# Side-chain substitutions in a minibinder for a BRCT domain protein

Our target was a BRCA1 C Terminus (BRCT) domain-containing protein from Carnobacteriaceae.

Target sequence: MIRNKTVVFTGTLSSMTRKQAQTLVRSLGGQIQYGVSKKTTILVIGRSNFNLFEQDHRSLKLKYAEELQDKGVPLKKMGEEEFIKLAIAQLQSKLNE

Starting binder: SKRALRFAFREKFLDLLDYVIDLITMVRRSESLSRREKRRSIASLRRFFRSKARKIKRKARIFLGGDANLGSDDDEEEELEEFLRQ

The two are predicted to dock like this:
């Protein structure tokens, strides 16, 4: 459920723009942050091209998110498909009320 | 196709944005940098973002011409500025 979650996006989604995804999260009662923090509960991972900046092959957001998980922060990583399924499930739940 | 190229350029913009936000987050978390050093580092990262964003925009115009969606460029810069206000 996205309600009351703090969501950070990384990379590029194939089905929607980042602005559209952020608006969807807010509409479902979630909060948006632009960088990972101790308050982050969901990190949505899209596609990225690490060769663009000759950096570590993994996102710095992913590195920090993994550090927080190792410290016991209840942060969940997910892909675009899982994110969309979560939003659909929340909307379906409203229909059954 | 032009749709694939547009997607690739949007991916480049978001990768740049994500990278800069992550570096600023690391700077903000630092316990060894003074407040003034943090401000200088963040200012440098903003300049870096703008410089790289301009290069990506120029390439997009070369490959896409008038079909380049320059409005999406502004969305990423807007997101950076909103992040900095936090």
């Amino acid at each position: 459920m996205i309600r009351n979650k703090t969501v950070v996006f990384t990379g590029t989604l194939s089905s929607m723009t980042r602005k559209q995804a952020q608006t969807l999260v807010r509409s479902l009662g979630g909060q948006i942050q632009y960088g990972v923090s101790k308050k982050t509960t969901i990190l949505v991972i899209g596609r990225s091209n690490f060769n663009l900046f000759e950096q570590d092959h993994r996102s710095l957001k992913l590195k920090y998110a993994e550090e927080l998980q190792d410290k016991g922060v209840p942060l969940k990583k997910m892909g675009e498909e899982e994110f969309i399924k979560l939003a659909i499930a929340q909307l379906q739940s409203k229909l059954n009320e | 196709s032009k749709r694939a190229l547009r997607f690739a350029f949007r991916e480049k913009f978001l990768d740049l944005l994500d990278y800069v936000i992550d570096l600023i987050t690391m700077v903000r978390r630092s316990e060894s940098l003074s407040r003034r050093e943090k401000r200088r580092s963040i200012a440098s990262l903003r300049r870096f973002f703008r410089s790289k964003a301009r290069k990506i925009k120029r390439k997009a115009r070369i490959f896409l011409g008038g079909d380049a969606n320059l409005g999406s460029d502004d969305d990423e810069e807007e997101e950076l500025e909103e992040f900095l206000r936090q």

Every structure and binding outcome here came from prediction, and nothing was measured.

## 1. Ala68 to Pro

Changing the binder's Ala68 to Pro improved predicted binding over the start, so this variant became our template, the best design so far. Neither loop residue held a contact with the target. Elsewhere, binder Tyr19 gained contacts with target Glu54 and His57, while some contacts to target Leu60 and Lys61 disappeared. Proline may have stiffened the loop, but the contacts offered no clear explanation.

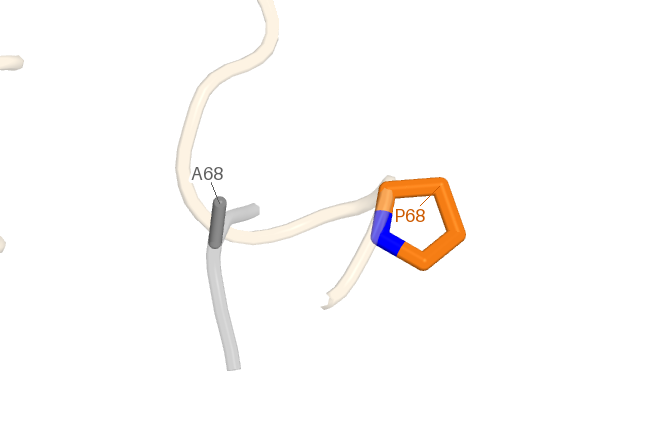
Ala68 to Pro, with the old binder laid onto the new pose, old side chain gray and new orange; target residues, blue in other close-ups, are too distant to appear. In every panel, a dashed line is a polar contact in that particular model; the text follows the consensus of the predictions, so the two can differ.

## 2. Glu11 to His and Asp18 to Asn

With Glu11 to His and Asp18 to Asn, the complex was predicted to be far less stable than the template's. These first-helix acids had formed salt bridges with target Arg47 and Arg18, respectively. The variant could not be placed reliably; losing both charges plausibly hurt, but we could not divide the blame.

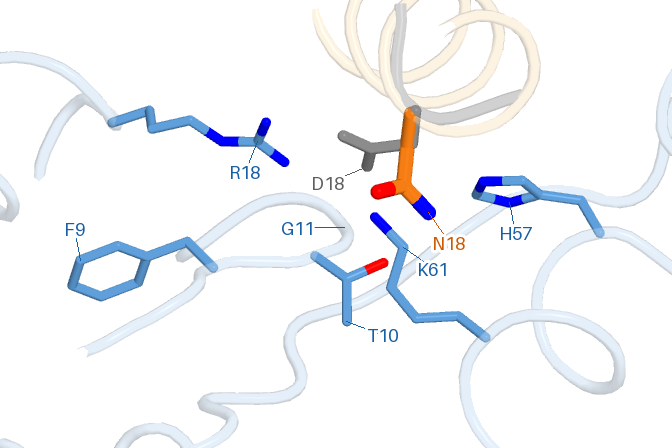
Asp18 to Asn, laid onto the earlier pose, with target Phe9, Thr10, Gly11, Arg18, His57 and Lys61.

## 3. Phe48 to Met

Phe48 to Met against the template: the predicted advantage went to the variant, and it was kept. In the second helix, phenylalanine had rested against target Phe53, whereas methionine made no lasting contact. No new interaction accounted for the gain.

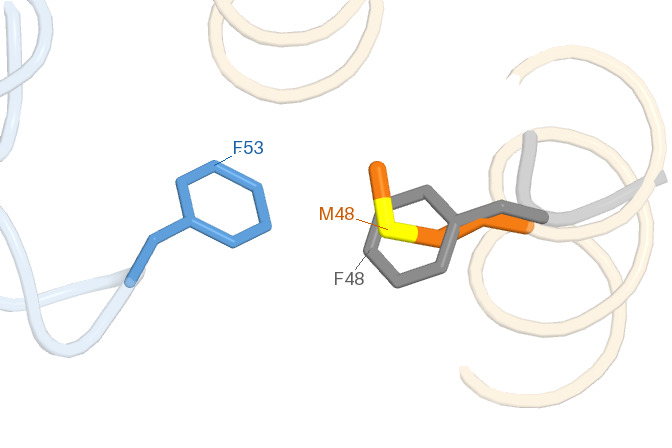
Phe48 to Met, with target Phe53.

## 4. Leu17 to Val and Asp22 to Gly

In predicted binding, Leu17 to Val with Asp22 to Gly made the binder superior to the template, and both first-helix substitutions were carried forward. Valine gave up leucine's faint contact with target Arg18. Glycine lost the salt bridge to target Lys61 and only grazed Leu60.

But notice the neighbours: binder Asp18 now paired with that lysine, and binder Tyr19 settled against target Leu60. Removing a side chain may have let the helix sit closer, though this variant alone could not separate the substitutions.

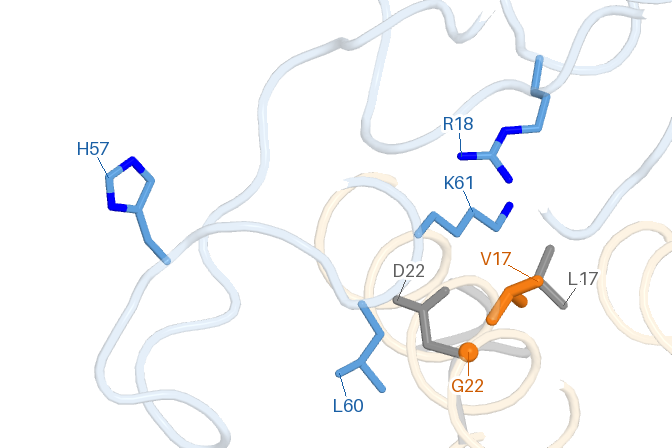
Asp22 to Gly and Leu17 to Val, with target Arg18, His57, Leu60 and Lys61.

## 5. Leu14 to Asp

Once the binder acquired Leu14 to Asp, the modelled complex was more stable, giving us a new template. Leucine, in the first helix, had leaned on target Thr12 and Arg18. Aspartate stayed against the arginine and hydrogen-bonded to the threonine, while binder Arg10 and Glu11 gained hydrogen bonds to the target's backbone. An acid probably suited this polar, positively charged patch better than a hydrocarbon did.

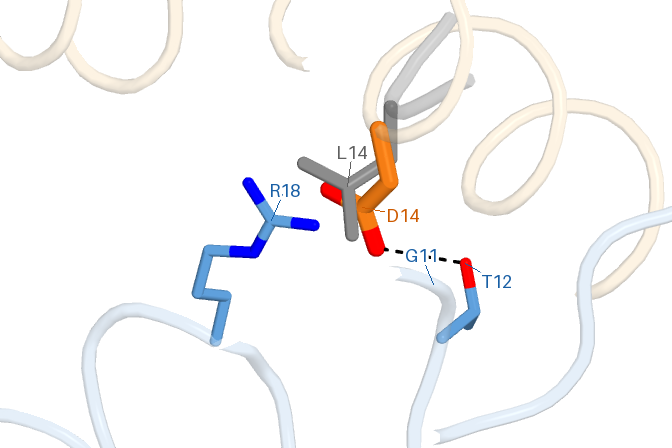
Leu14 to Asp, with target Gly11, Thr12 and Arg18.

## 6. Leu23 to Thr and Glu82 to Leu

Leu23 to Thr with Glu82 to Leu, against the template: the computed advantage stayed with the template. In the first helix, threonine scarcely reached target Leu60, which leucine had covered. In the third, Leu82 lost glutamate's contact with target Tyr34. Either loss could have mattered, as could the accompanying rearrangement of salt bridges.

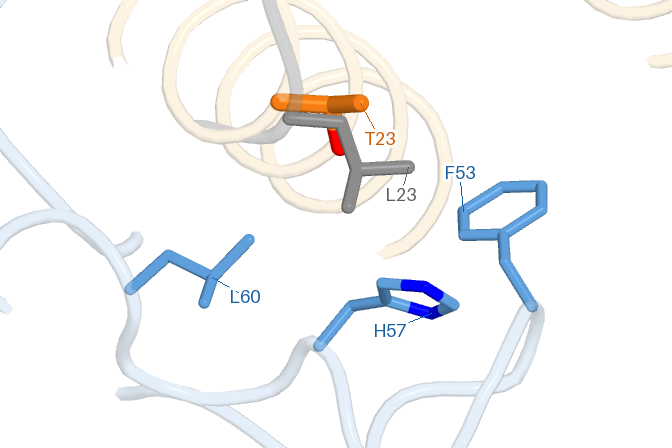
Leu23 to Thr, with target Phe53, His57 and Leu60.

## 7. Gly22 to Asp

For predicted binding, Gly22 to Asp left the binder far inferior to the template. Where glycine had only brushed target Leu60, aspartate pressed against it and hydrogen-bonded to its backbone. Yet binder Tyr19 lost that leucine, and binder Asp18 and Ile21 lost their packing against target Lys61. Glycine's value apparently lay in making room for its neighbours.

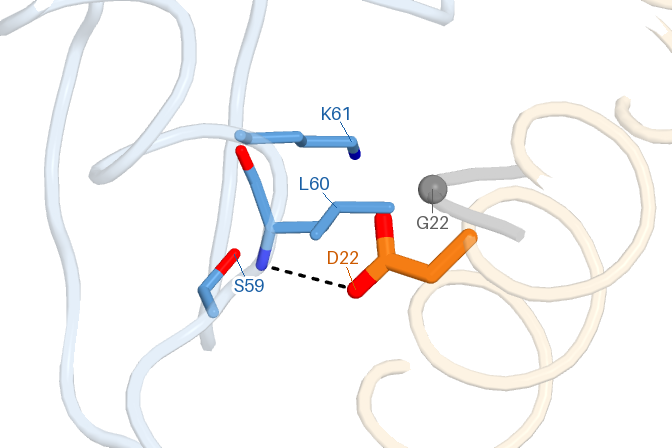
Gly22 to Asp, with target Ser59, Leu60 and Lys61.

## 8. Phe83 to Trp

With Phe83 to Trp, the complex was expected to be less stable, so the template stood. Both rings lay against target Tyr34 and Gly35, and the larger found no new partner. It may have shifted the third helix, since binder Asp75 and Glu78 lost salt bridges to target Lys19, and binder Glu79 lost its bridge to target Arg18. A new pairing of binder Asp73 with that lysine apparently did not compensate.

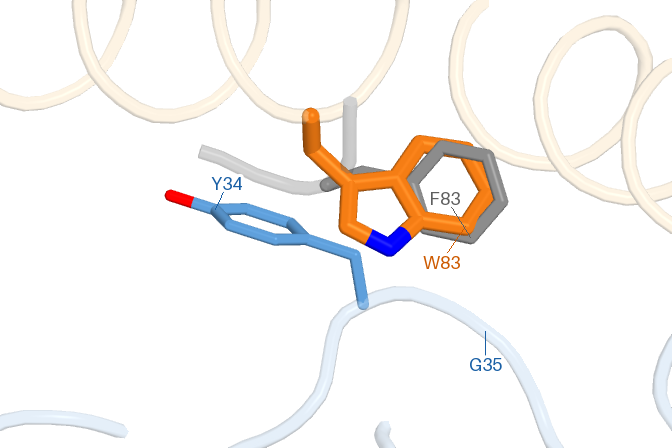
Phe83 to Trp, with target Tyr34 and Gly35.

## 9. Arg10 to Met

Arg10 to Met against the template was a predicted tie, and arginine stayed. Both first-helix residues touched target Thr12. Methionine exchanged a hydrogen bond to the backbone of target Leu13 for packing against Thr17, perhaps an even trade.

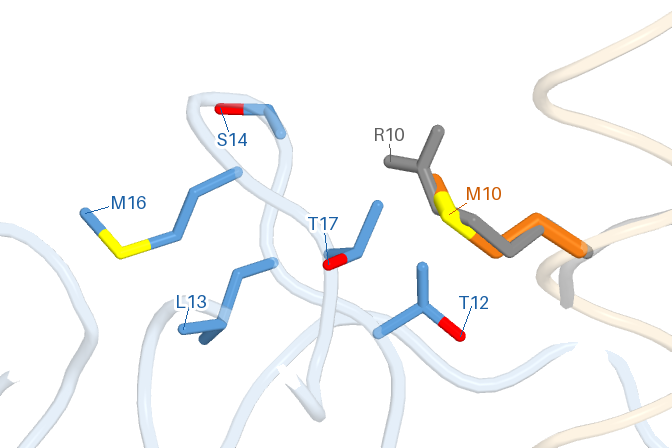
Arg10 to Met, with target Thr12, Leu13, Ser14, Met16 and Thr17.

## 10. Tyr19 to Phe

Tyr19 to Phe made the binder far inferior to the template in modelled binding. This first-helix ring had rested on target Phe53 and Leu60; without its hydroxyl, it met His57 and Leu60. The hydroxyl may have helped position the ring, although no lost hydrogen bond explained so large a penalty.

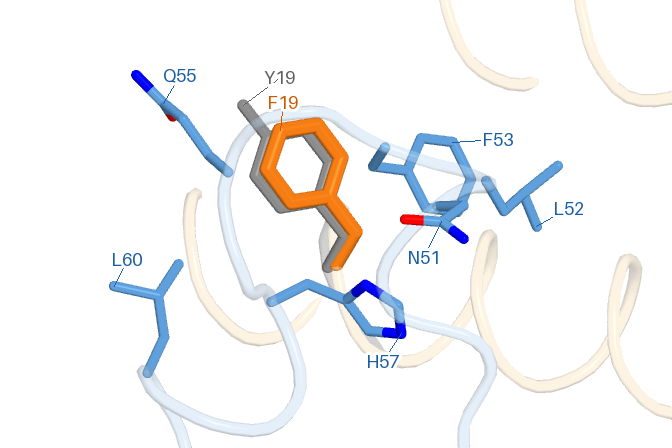
Tyr19 to Phe, with target residues including Phe53, His57 and Leu60.

## 11. Asp18 to Tyr

Given Asp18 to Tyr, the predicted complex was far less stable than the template's. Consider what this aspartate had been doing: it hydrogen-bonded to target Thr10 and the Gly11 backbone, and bridged to both Arg18 and Lys61. A bulky, neutral ring presumably could not sustain that network, and the variant had no dependable placement.

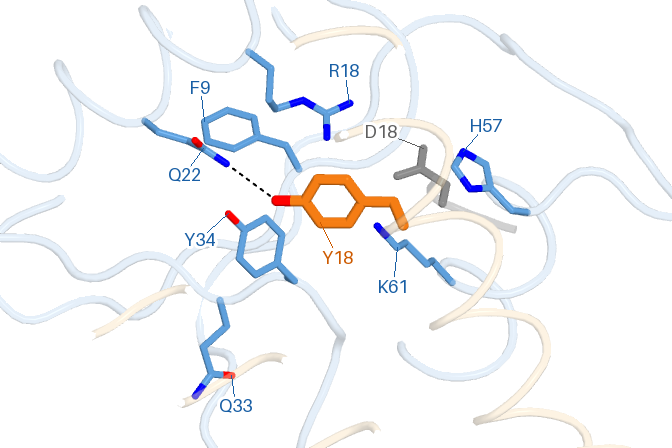
Asp18 to Tyr, with target residues including Arg18, Tyr34 and Lys61.

## 12. Glu11 to Tyr

Glu11 to Tyr against the template: a large predicted advantage to the template. Tyrosine still touched target Thr12 and Asn49, but lost glutamate's contact with Arg47 and its hydrogen bond to the Asn49 backbone. Binder Phe7 also came away from target Thr12 and Arg47, suggesting that the new ring crowded these loops.

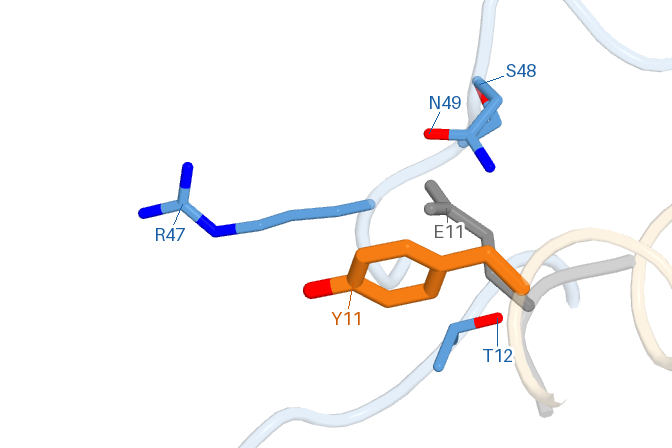
Glu11 to Tyr, with target Thr12, Arg47, Ser48 and Asn49.

## 13. Leu23 to Ala

In computed binding, Leu23 to Ala was on par with the template, which kept its leucine. Alanine hardly reached target Leu60, so leucine's packing there seemed dispensable. That suggested the sixth variant had suffered from Glu82 to Leu, or from something particular to threonine, such as its poorer fit in helices.

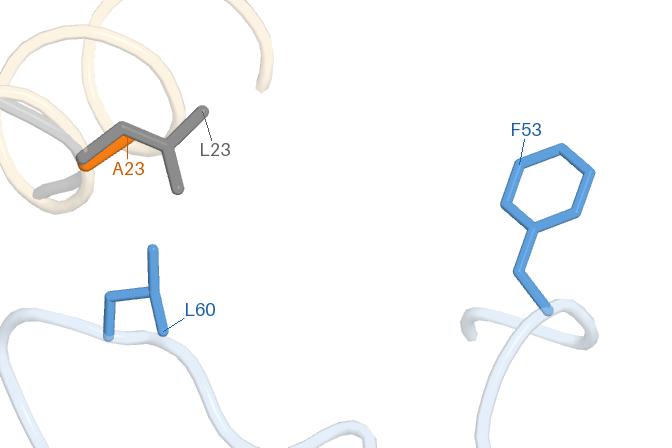
Leu23 to Ala, with target Phe53 and Leu60.

## 14. Glu11 to Gln and Glu76 to Gln

When the binder acquired Glu11 to Gln and Glu76 to Gln, the complex was predicted to be more stable, and both entered the template. Gln11 stayed against target Thr12, met Ser48, and hydrogen-bonded to the backbone of Arg47 instead of Asn49. Binder position 76, in the third helix, had no persistent contact before or after. A charge at position 11 thus seemed unnecessary, although neither substitution could claim the gain alone.

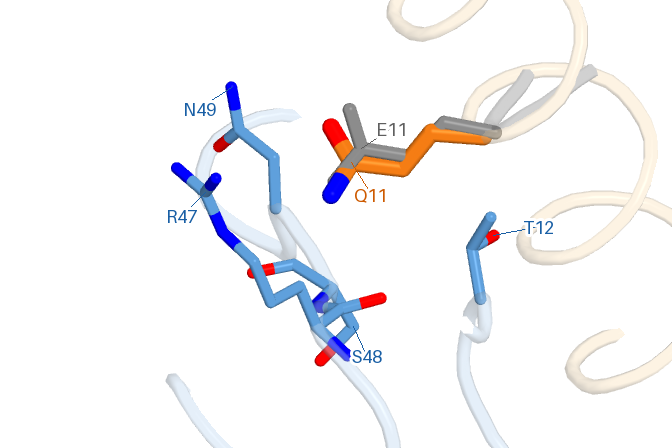
Glu11 to Gln, with target Thr12, Arg47, Ser48 and Asn49.

## 15. Gly22 to Asp

Gly22 to Asp against this newer template: the predicted advantage went to the template. Aspartate replaced glycine's glancing contact with packing against target Leu60 and Lys61. Once again, binder Asp18, Tyr19 and Ile21 lost packing on that pair, supporting the idea that this spot needed space.

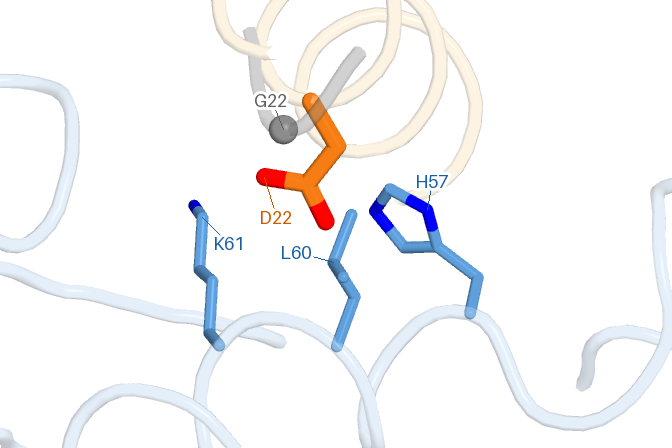
Gly22 to Asp, with target His57, Leu60 and Lys61.

## 16. Phe7 to Tyr

Phe7 to Tyr left predicted binding level with the template and was not kept. Early in the first helix, phenylalanine had touched target Thr12, Ser14 and Arg47, while tyrosine retained only Thr12. The other contacts may have contributed little.

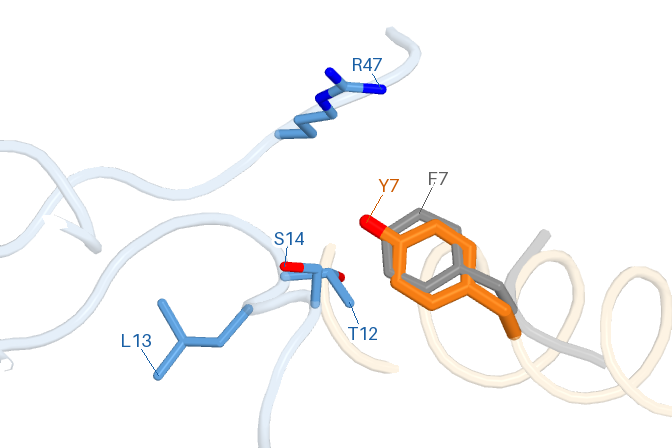
Phe7 to Tyr, with target Thr12, Leu13, Ser14 and Arg47.

## 17. Glu79 to Tyr

With Glu79 to Tyr, the modelled complex was less stable, and the template stood. Both third-helix residues lay against target Tyr34, but tyrosine replaced the salt bridge to target Arg18 with a hydrogen bond and packing. The charge pair was probably worth more, even with binder Gln86 gaining contacts along target Ile32 to Tyr34.

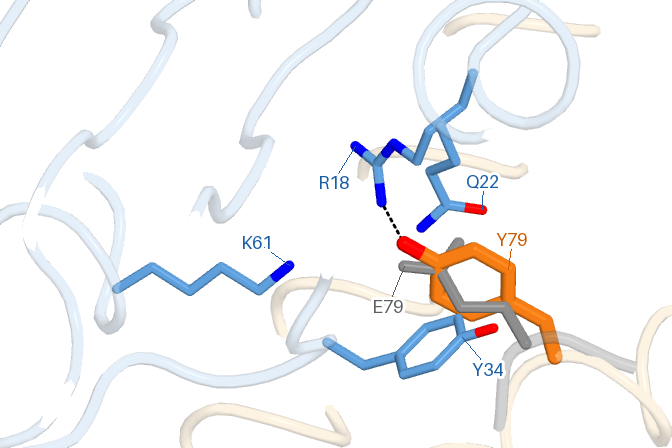
Glu79 to Tyr, with target Arg18, Gln22, Tyr34 and Lys61.

## What the predictions favored

Our best design was the fourteenth variant, predicted to bind far better than the start. It carried Glu11 to Gln, Leu14 to Asp, Leu17 to Val, Asp22 to Gly, Phe48 to Met, Ala68 to Pro and Glu76 to Gln.

Final binder: SKRALRFAFRQKFDDLVDYVIGLITMVRRSESLSRREKRRSIASLRRMFRSKARKIKRKARIFLGGDPNLGSDDDQEEELEEFLRQ

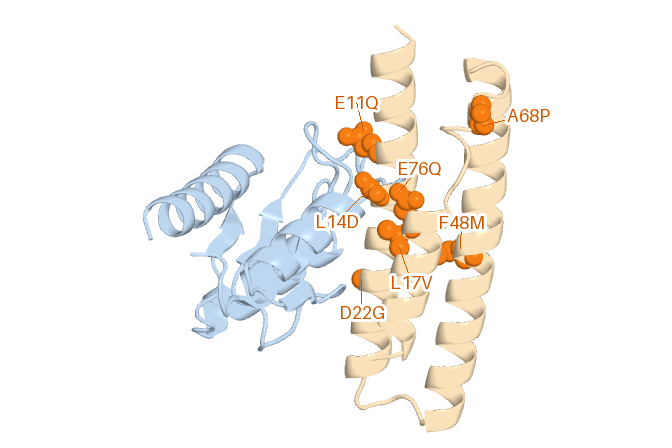
The final complex, with the target pale blue, the binder pale orange and side chains that differ from the start as orange spheres.

So what did this target want? Along the binder's first helix, the predictions favored small acids at positions 14 and 18, facing target Arg18, with Asp18 also reaching target Lys61. They favored tyrosine at 19 against target Phe53 and Leu60, glycine at 22 to leave room, and a flexible hydrogen-bonding residue such as glutamine at 11. On the third helix, they favored keeping Glu79 paired with target Arg18, and Phe83 and possibly Glu82 against target Tyr34.

Binder positions 7, 10 and 23 tolerated tyrosine, methionine and alanine, respectively. The predictions argued against tyrosine at 11, 18 or 79, tryptophan at 83, phenylalanine at 19, and aspartate at 22, whose own contacts came at the expense of its neighbours'.